Client: The target is bacterial glucose 1-dehydrogenase: MVDGRVSRVHDHSHRSVLQSLRRRSARRPGSQAQGHDVISDHTLDRSYHMINLDGRVAIVTGGVQGIGLGVSLSLARAGANVVLAELVEERIPAAVAKIEEVGVQALGVQTDVTKADSVDHMVRATLERFGQIDILVNNAGLVIRKHITEQTEADYDAVLGVSLKGTFLCSARVVKEMRKRNTGAIVNLASQAAFRYTIPHVPYAAAKAGIVALTRDLAIEVGPMGIRVNAIAPGMIDSPGQHLSNTDEEIAERIKAIPLRRIGQPRDVGDAVAFLASDAAGYISGITLPVTGGR

The starting minibinder is: GVKEEVEKAIKELKKIVKEILKESFEKPASEFPDIEKKHEKKFDEIVDFIEKNIDKLEDKEFLKKAKDKLLRLVIKAHTILQN

Consultant: Every structure and binding outcome here comes from computed models of the complex, not from measurement.

Client: The first mutant changes binder glutamate 51 to histidine and glutamine 82 to methionine. The originals hydrogen-bond to the target backbone at Ala154 and Val143, respectively. How does it fare against the start?

Consultant: It is predicted to fare far worse. Both bonds vanish, and Met82 shifts toward target Ala140 and Gly141. Losing polar anchors may hurt, though either mutation could be responsible.

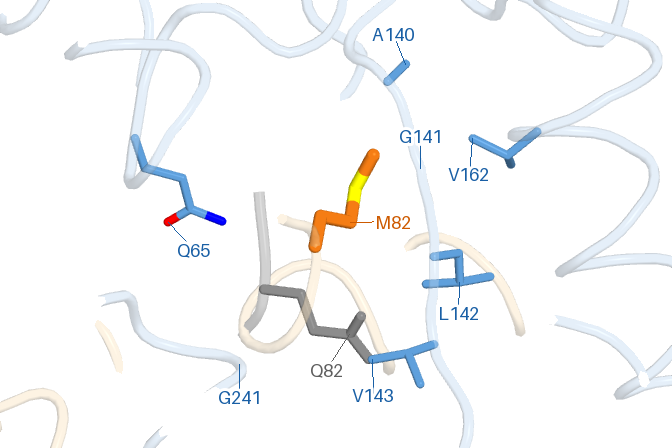
Glutamine 82 to methionine near target Gly141 and Val143, with the old side chain gray, the new orange and target residues blue. Here and below, any dashes link polar atoms that lie close in one sampled model; the discussion ignores those that don't recur across predictions.

Client: Would glutamine 82 to serine and asparagine 83 to serine disrupt binding? Gln82 nestles against target Leu142 and Val143, while Asn83's backbone bonds to target Gln65.

Consultant: No, predicted binding looks undisturbed. Ser82 makes little contact, but Ser83 adds a hydrogen bond to Gln65, perhaps compensating.

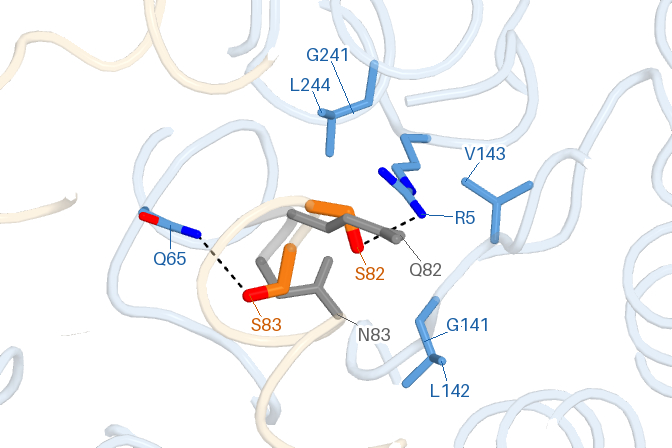
Glutamine 82 and asparagine 83 to serine, near target Gln65 and Val143.

Client: With only phenylalanine 25 to leucine and glutamine 82 to asparagine, would binding stay the same? Phe25 rests on target Glu90 and Arg91; Gln82 bonds to target Val143.

Consultant: No, it is expected to increase, making this the current lead. Leu25 keeps Glu90, while Asn82 retains the Val143 bond and adds one from its backbone to target Gln65. The shorter amide may fit better, but its contribution isn't isolated.

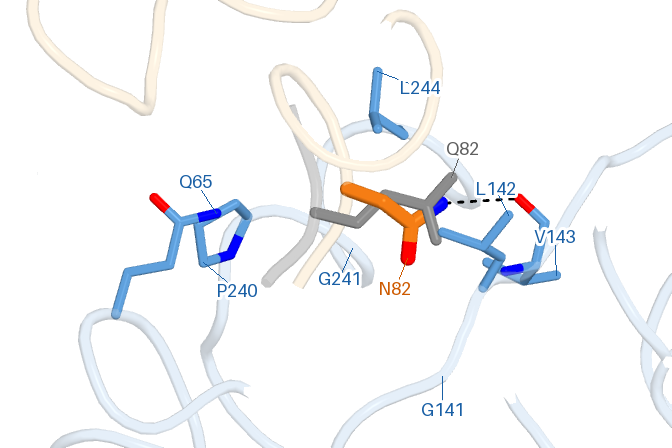
Glutamine 82 to asparagine, near target Gln65 and Val143.

Client: Is glutamate 51 to leucine with isoleucine 80 to valine an improvement? Glu51 bonds to target Ala154, and Ile80's backbone to target Arg91.

Consultant: No, modelled binding is neither better nor worse. Val80 keeps the backbone bond, and Leu51 leans on target Thr152 and Ala154, possibly offsetting its lost hydrogen bond.

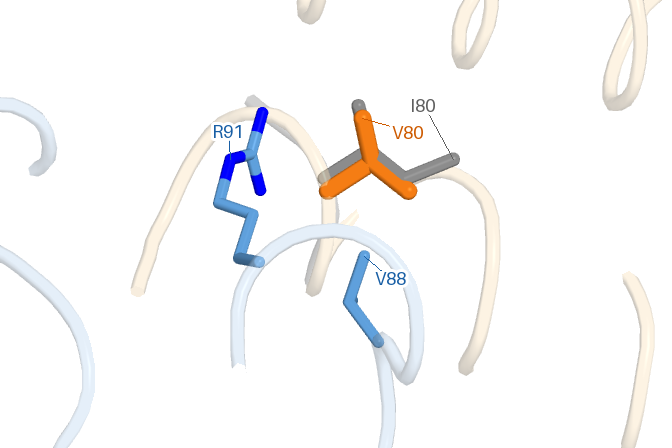
Isoleucine 80 to valine, beside target Val88 and Arg91.

Client: Is the binder worse after alanine 29 to aspartate and asparagine 83 to serine? Ala29 touches target Pro240, while Asn83 now only brushes the target.

Consultant: No, it is predicted to bind about the same. Asp29 still meets Pro240, and Ser83 hydrogen-bonds to target Gln65, apparently adding little.

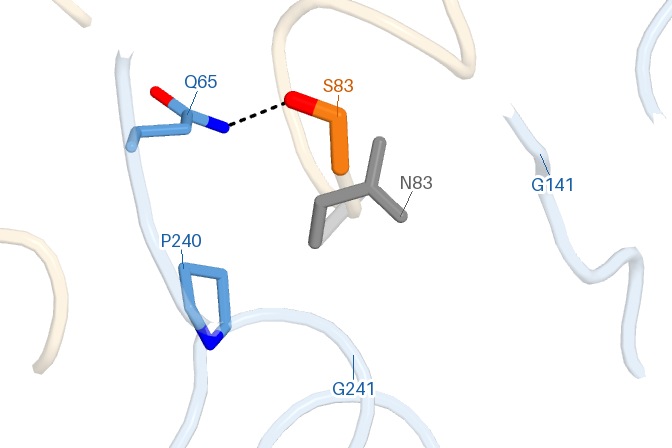
Asparagine 83 to serine, near target Gln65 and Pro240.

Client: Tell me what leucine 71 to proline and leucine 81 to alanine do to affinity. Leu71 sits against target Asp157 and Ala158; Leu81 grazes target Pro240 and Leu244.

Consultant: They lower predicted affinity sharply. Pro71 loses Ala158, and Ala81 stays peripheral. Proline lacks a backbone amide hydrogen, so it may distort the binder's third helix.

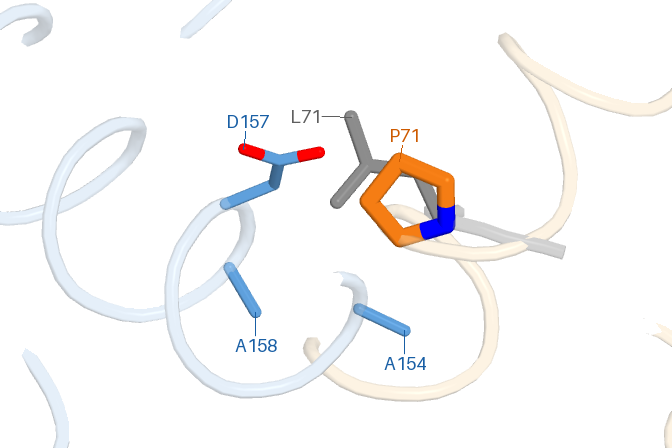
Leucine 71 to proline, beside target Asp157 and Ala158.

Client: How does a mutant with aspartate 44 to glycine, isoleucine 75 to lysine and isoleucine 80 to arginine fare? On the target, Asp44 pairs with Lys146, Ile75 covers Ala158 and Val162, and Ile80's backbone bonds to Arg91.

Consultant: Far worse in the prediction, which cannot place the binder reliably. There are no trustworthy contacts to interpret, though removing a salt bridge while charging two hydrophobic positions is plausibly costly.

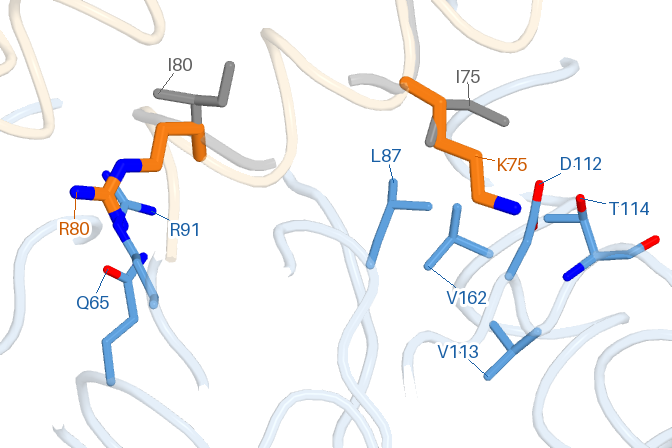
Isoleucine 75 to lysine and isoleucine 80 to arginine, overlaid on the current lead's pose near target Val162 and Arg91.

Client: Would leucine 25 to alanine and aspartate 68 to isoleucine disrupt binding? Leu25 touches target Glu90, and Asp68 forms a salt bridge with target Lys115.

Consultant: Yes, modelled binding is severely disrupted. Ala25 has no lasting contact, and uncharged Ile68 hardly reaches Lys115. Either loss could matter.

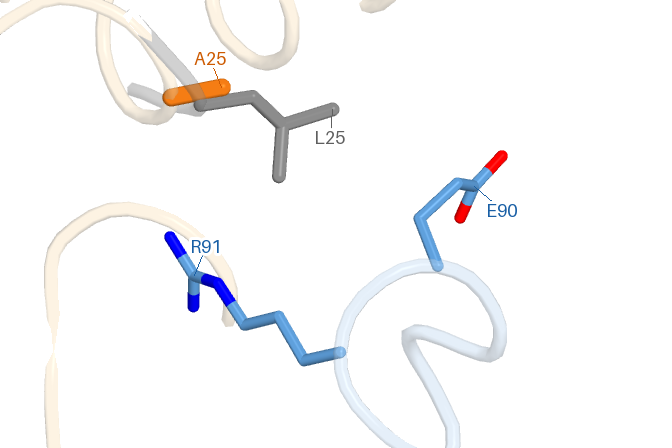
Leucine 25 to alanine, near target Glu90 and Arg91.

Client: If asparagine 82 to serine and asparagine 83 to glutamine were the only differences, would binding hold steady? Asn82 bonds to target Gln65 and Val143; Asn83 skims the surface.

Consultant: Yes, it is expected to stay about level. Both replacements touch only lightly, suggesting Asn82's hydrogen bonds are dispensable.

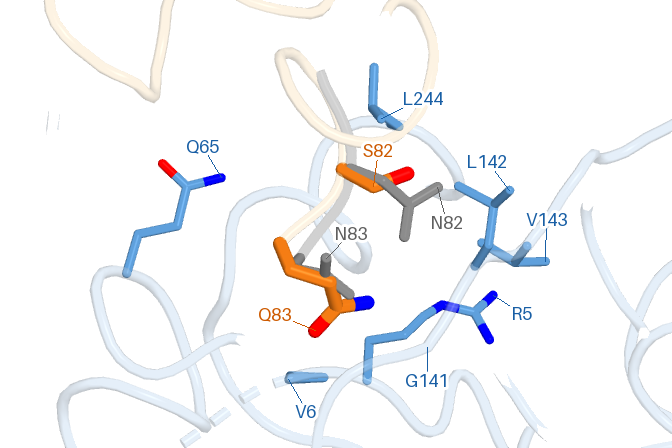
Asparagine 82 to serine and asparagine 83 to glutamine, near target Gln65 and Val143.

Client: Do aspartate 44 to serine and leucine 71 to lysine improve binding? Asp44 pairs with target Lys146, and Leu71 lies against target Asp157 and Ala158.

Consultant: No, the prediction is a regression. Ser44 loses the salt bridge, and Lys71 touches Asp157 without forming one, while giving up Ala158. Both losses may contribute.

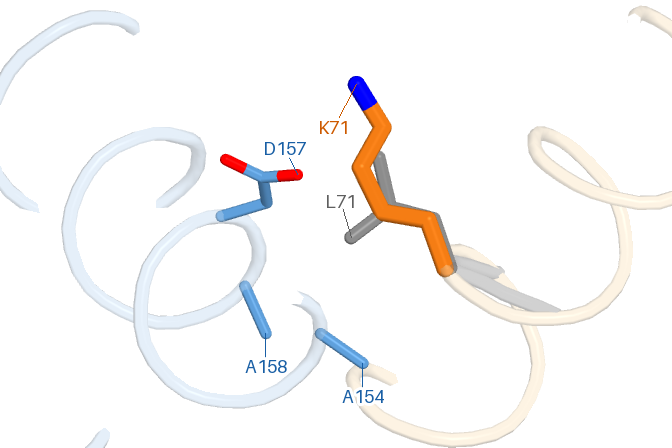
Leucine 71 to lysine, beside target Asp157 and Ala158.

Client: Is the binder worse after aspartate 44 to glycine and leucine 81 to alanine? Asp44 bridges to target Lys146, while Leu81 just brushes target Pro240 and Leu244.

Consultant: Yes, it is predicted to bind worse. Neither replacement holds a contact. The missing bridge is a likely cause, though glycine may also loosen the helix.

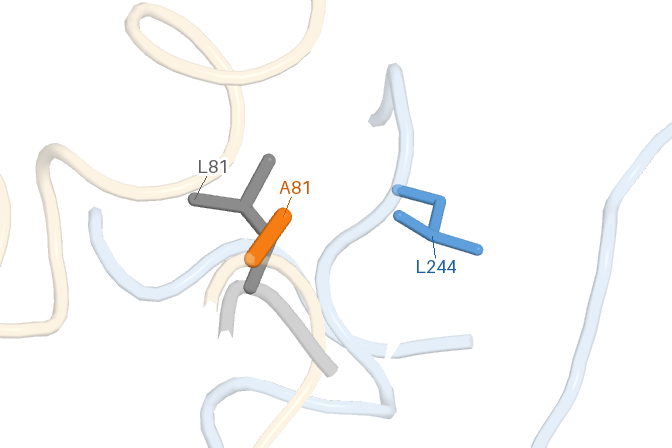
Leucine 81 to alanine, near target Leu244.

Client: What do aspartate 48 to lysine and leucine 71 to valine do to affinity? Asp48 has no consistent partner; Leu71 meets target Asp157 and Ala158.

Consultant: They raise computed affinity, and this mutant becomes the current lead. Lys48 forms a salt bridge with target Glu150, while Val71 keeps both partners and adds target Ala154. Binder Val74 also reaches Ala158. Charge pairing and a closer fit may both help.

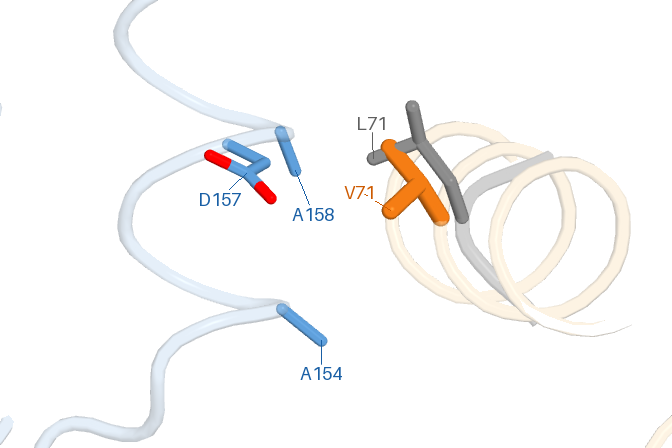
Leucine 71 to valine, beside target Ala154, Asp157 and Ala158.

Client: How do proline 33 to isoleucine, isoleucine 75 to lysine and asparagine 82 to phenylalanine fare together? On the target, Pro33 touches Leu244, Ile75 covers Ala158 and Val162, and Asn82 now only grazes the surface around Val143.

Consultant: They are predicted to fare worse. Ile33 keeps Leu244, and Phe82 settles against it too. Lys75 gains a salt bridge to target Asp112 and a hydrogen bond to target Thr114, but leaves Ala158. Those bonds may not repay the lost hydrophobic packing, though the other mutations could share the blame.

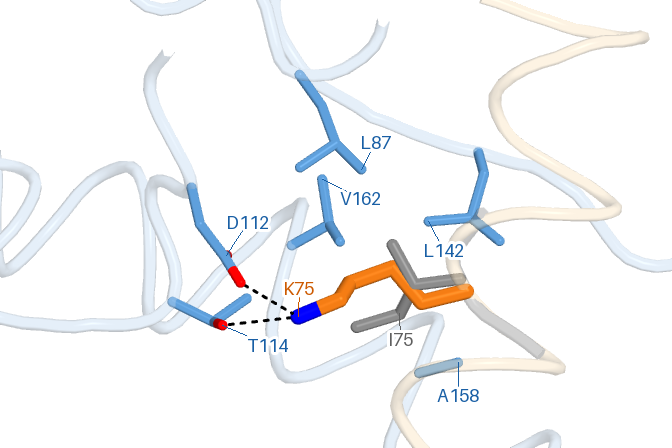
Isoleucine 75 to lysine, near target Asp112, Thr114 and Val162.

Client: Would glutamate 51 to leucine, histidine 78 to isoleucine and isoleucine 80 to tryptophan disrupt binding? On the target, Glu51 contacts Thr152 and Ala154, His78 meets Leu142 and Ile144, and Ile80 touches Val88 and Arg91.

Consultant: Yes, predicted binding suffers badly, and no dependable arrangement emerges. Since Leu51 is tolerated in an earlier mutant, I suspect tryptophan's bulk or the loss of histidine's ring.

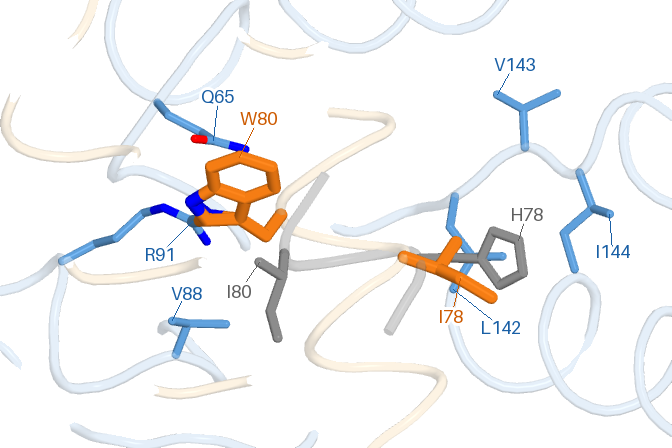
Isoleucine 80 to tryptophan and histidine 78 to isoleucine, near target Val88, Leu142 and Ile144.

Client: With just valine 47 to isoleucine and valine 71 to arginine, would binding remain the same? Val47 skims target Thr152 and Ala154; Val71 rests on target Ala154, Asp157 and Ala158.

Consultant: No, it is expected to fall steeply. Ile47 stays marginal. Arg71 abandons its patch to pair with target Asp112, close to the target's positive Lys115. Lost packing and repulsion probably outweigh that bridge.

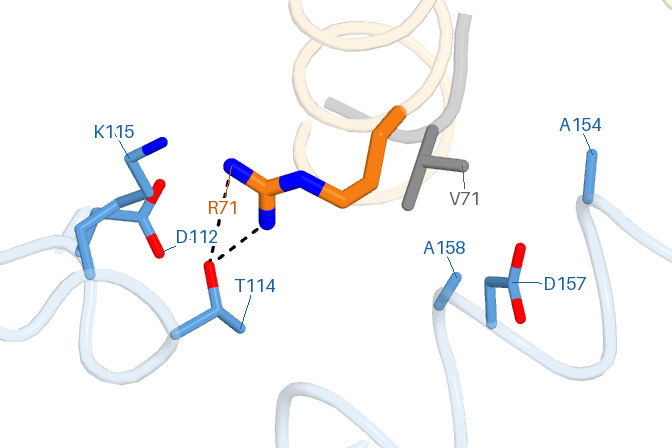
Valine 71 to arginine, near target Asp112, Lys115 and Ala158.

Client: Is glutamate 36 to leucine with glutamate 51 to histidine an improvement? Glu36 touches target Leu244; Glu51 meets target Thr152 and bonds to target Ala154.

Consultant: No, modelled binding is essentially unchanged. Both replacements preserve those contacts, which probably explains it, and His51 also touches target Glu153.

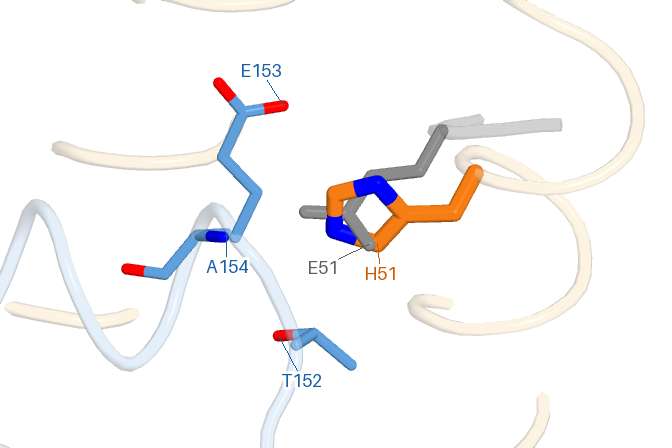
Glutamate 51 to histidine, beside target Thr152, Glu153 and Ala154.

Client: Is the binder worse after alanine 29 to proline, glutamate 51 to aspartate and valine 74 to isoleucine? On the target, Ala29 grazes Pro240, Glu51 contacts Thr152 and Ala154, and Val74 touches Ala158.

Consultant: No, it is predicted to bind better and becomes the current lead. Pro29 still grazes Pro240, Asp51 keeps Thr152 but loses the Ala154 bond, and Ile74 spans Ala154 and Ala158. Fuller coverage of those alanines may help, though no mutation is tested alone.

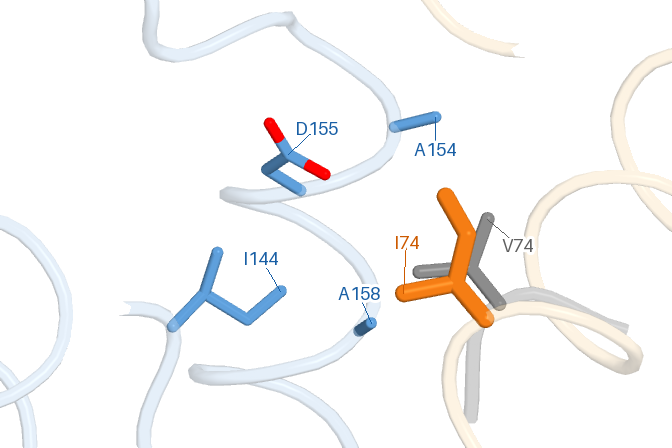
Valine 74 to isoleucine, beside target Ala154 and Ala158.

Client: Which design is best overall?

Consultant: That one, with far better predicted binding than the start. It carries Leu25, Pro29, Lys48, Asp51, Val71, Ile74 and Asn82: GVKEEVEKAIKELKKIVKEILKESLEKPPSEFPDIEKKHEKKFDEIVKFIDKNIDKLEDKEFLKKAKDKLVRLIIKAHTILNN

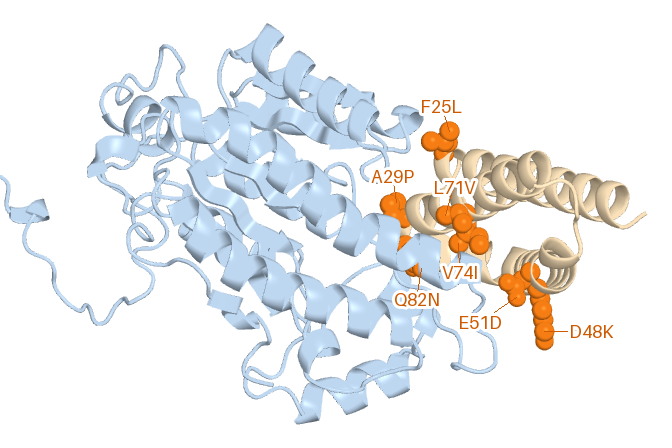
The final complex, with the target pale blue, the binder pale orange and side chains changed from the start as orange spheres.

Client: What does this target want from a binder?

Consultant: The predictions favor a helix with hydrophobic Val71, Ile74 and Ile75 covering the target's Ala154, Ala158 and Val162. Further along, binder His78 lies against target Leu142 and Ile144, and binder Ile80 against target Val88. Around that core, they favor complementary charges: binder Asp44, Lys48, Asp68 and Arg72 facing target Lys146, Glu150, Lys115 and Asp112, respectively.

Binder position 25 appears to need enough bulk to reach target Glu90, position 82 suits small polar residues, and 29, 51 and 83 tolerate variety. Because the mutations come in groups, these preferences are inferences. The predictions argue against proline at 71, long positive side chains at 71 or 75, bulky replacements at 80 or 82, and removing the acids at 44 or 68.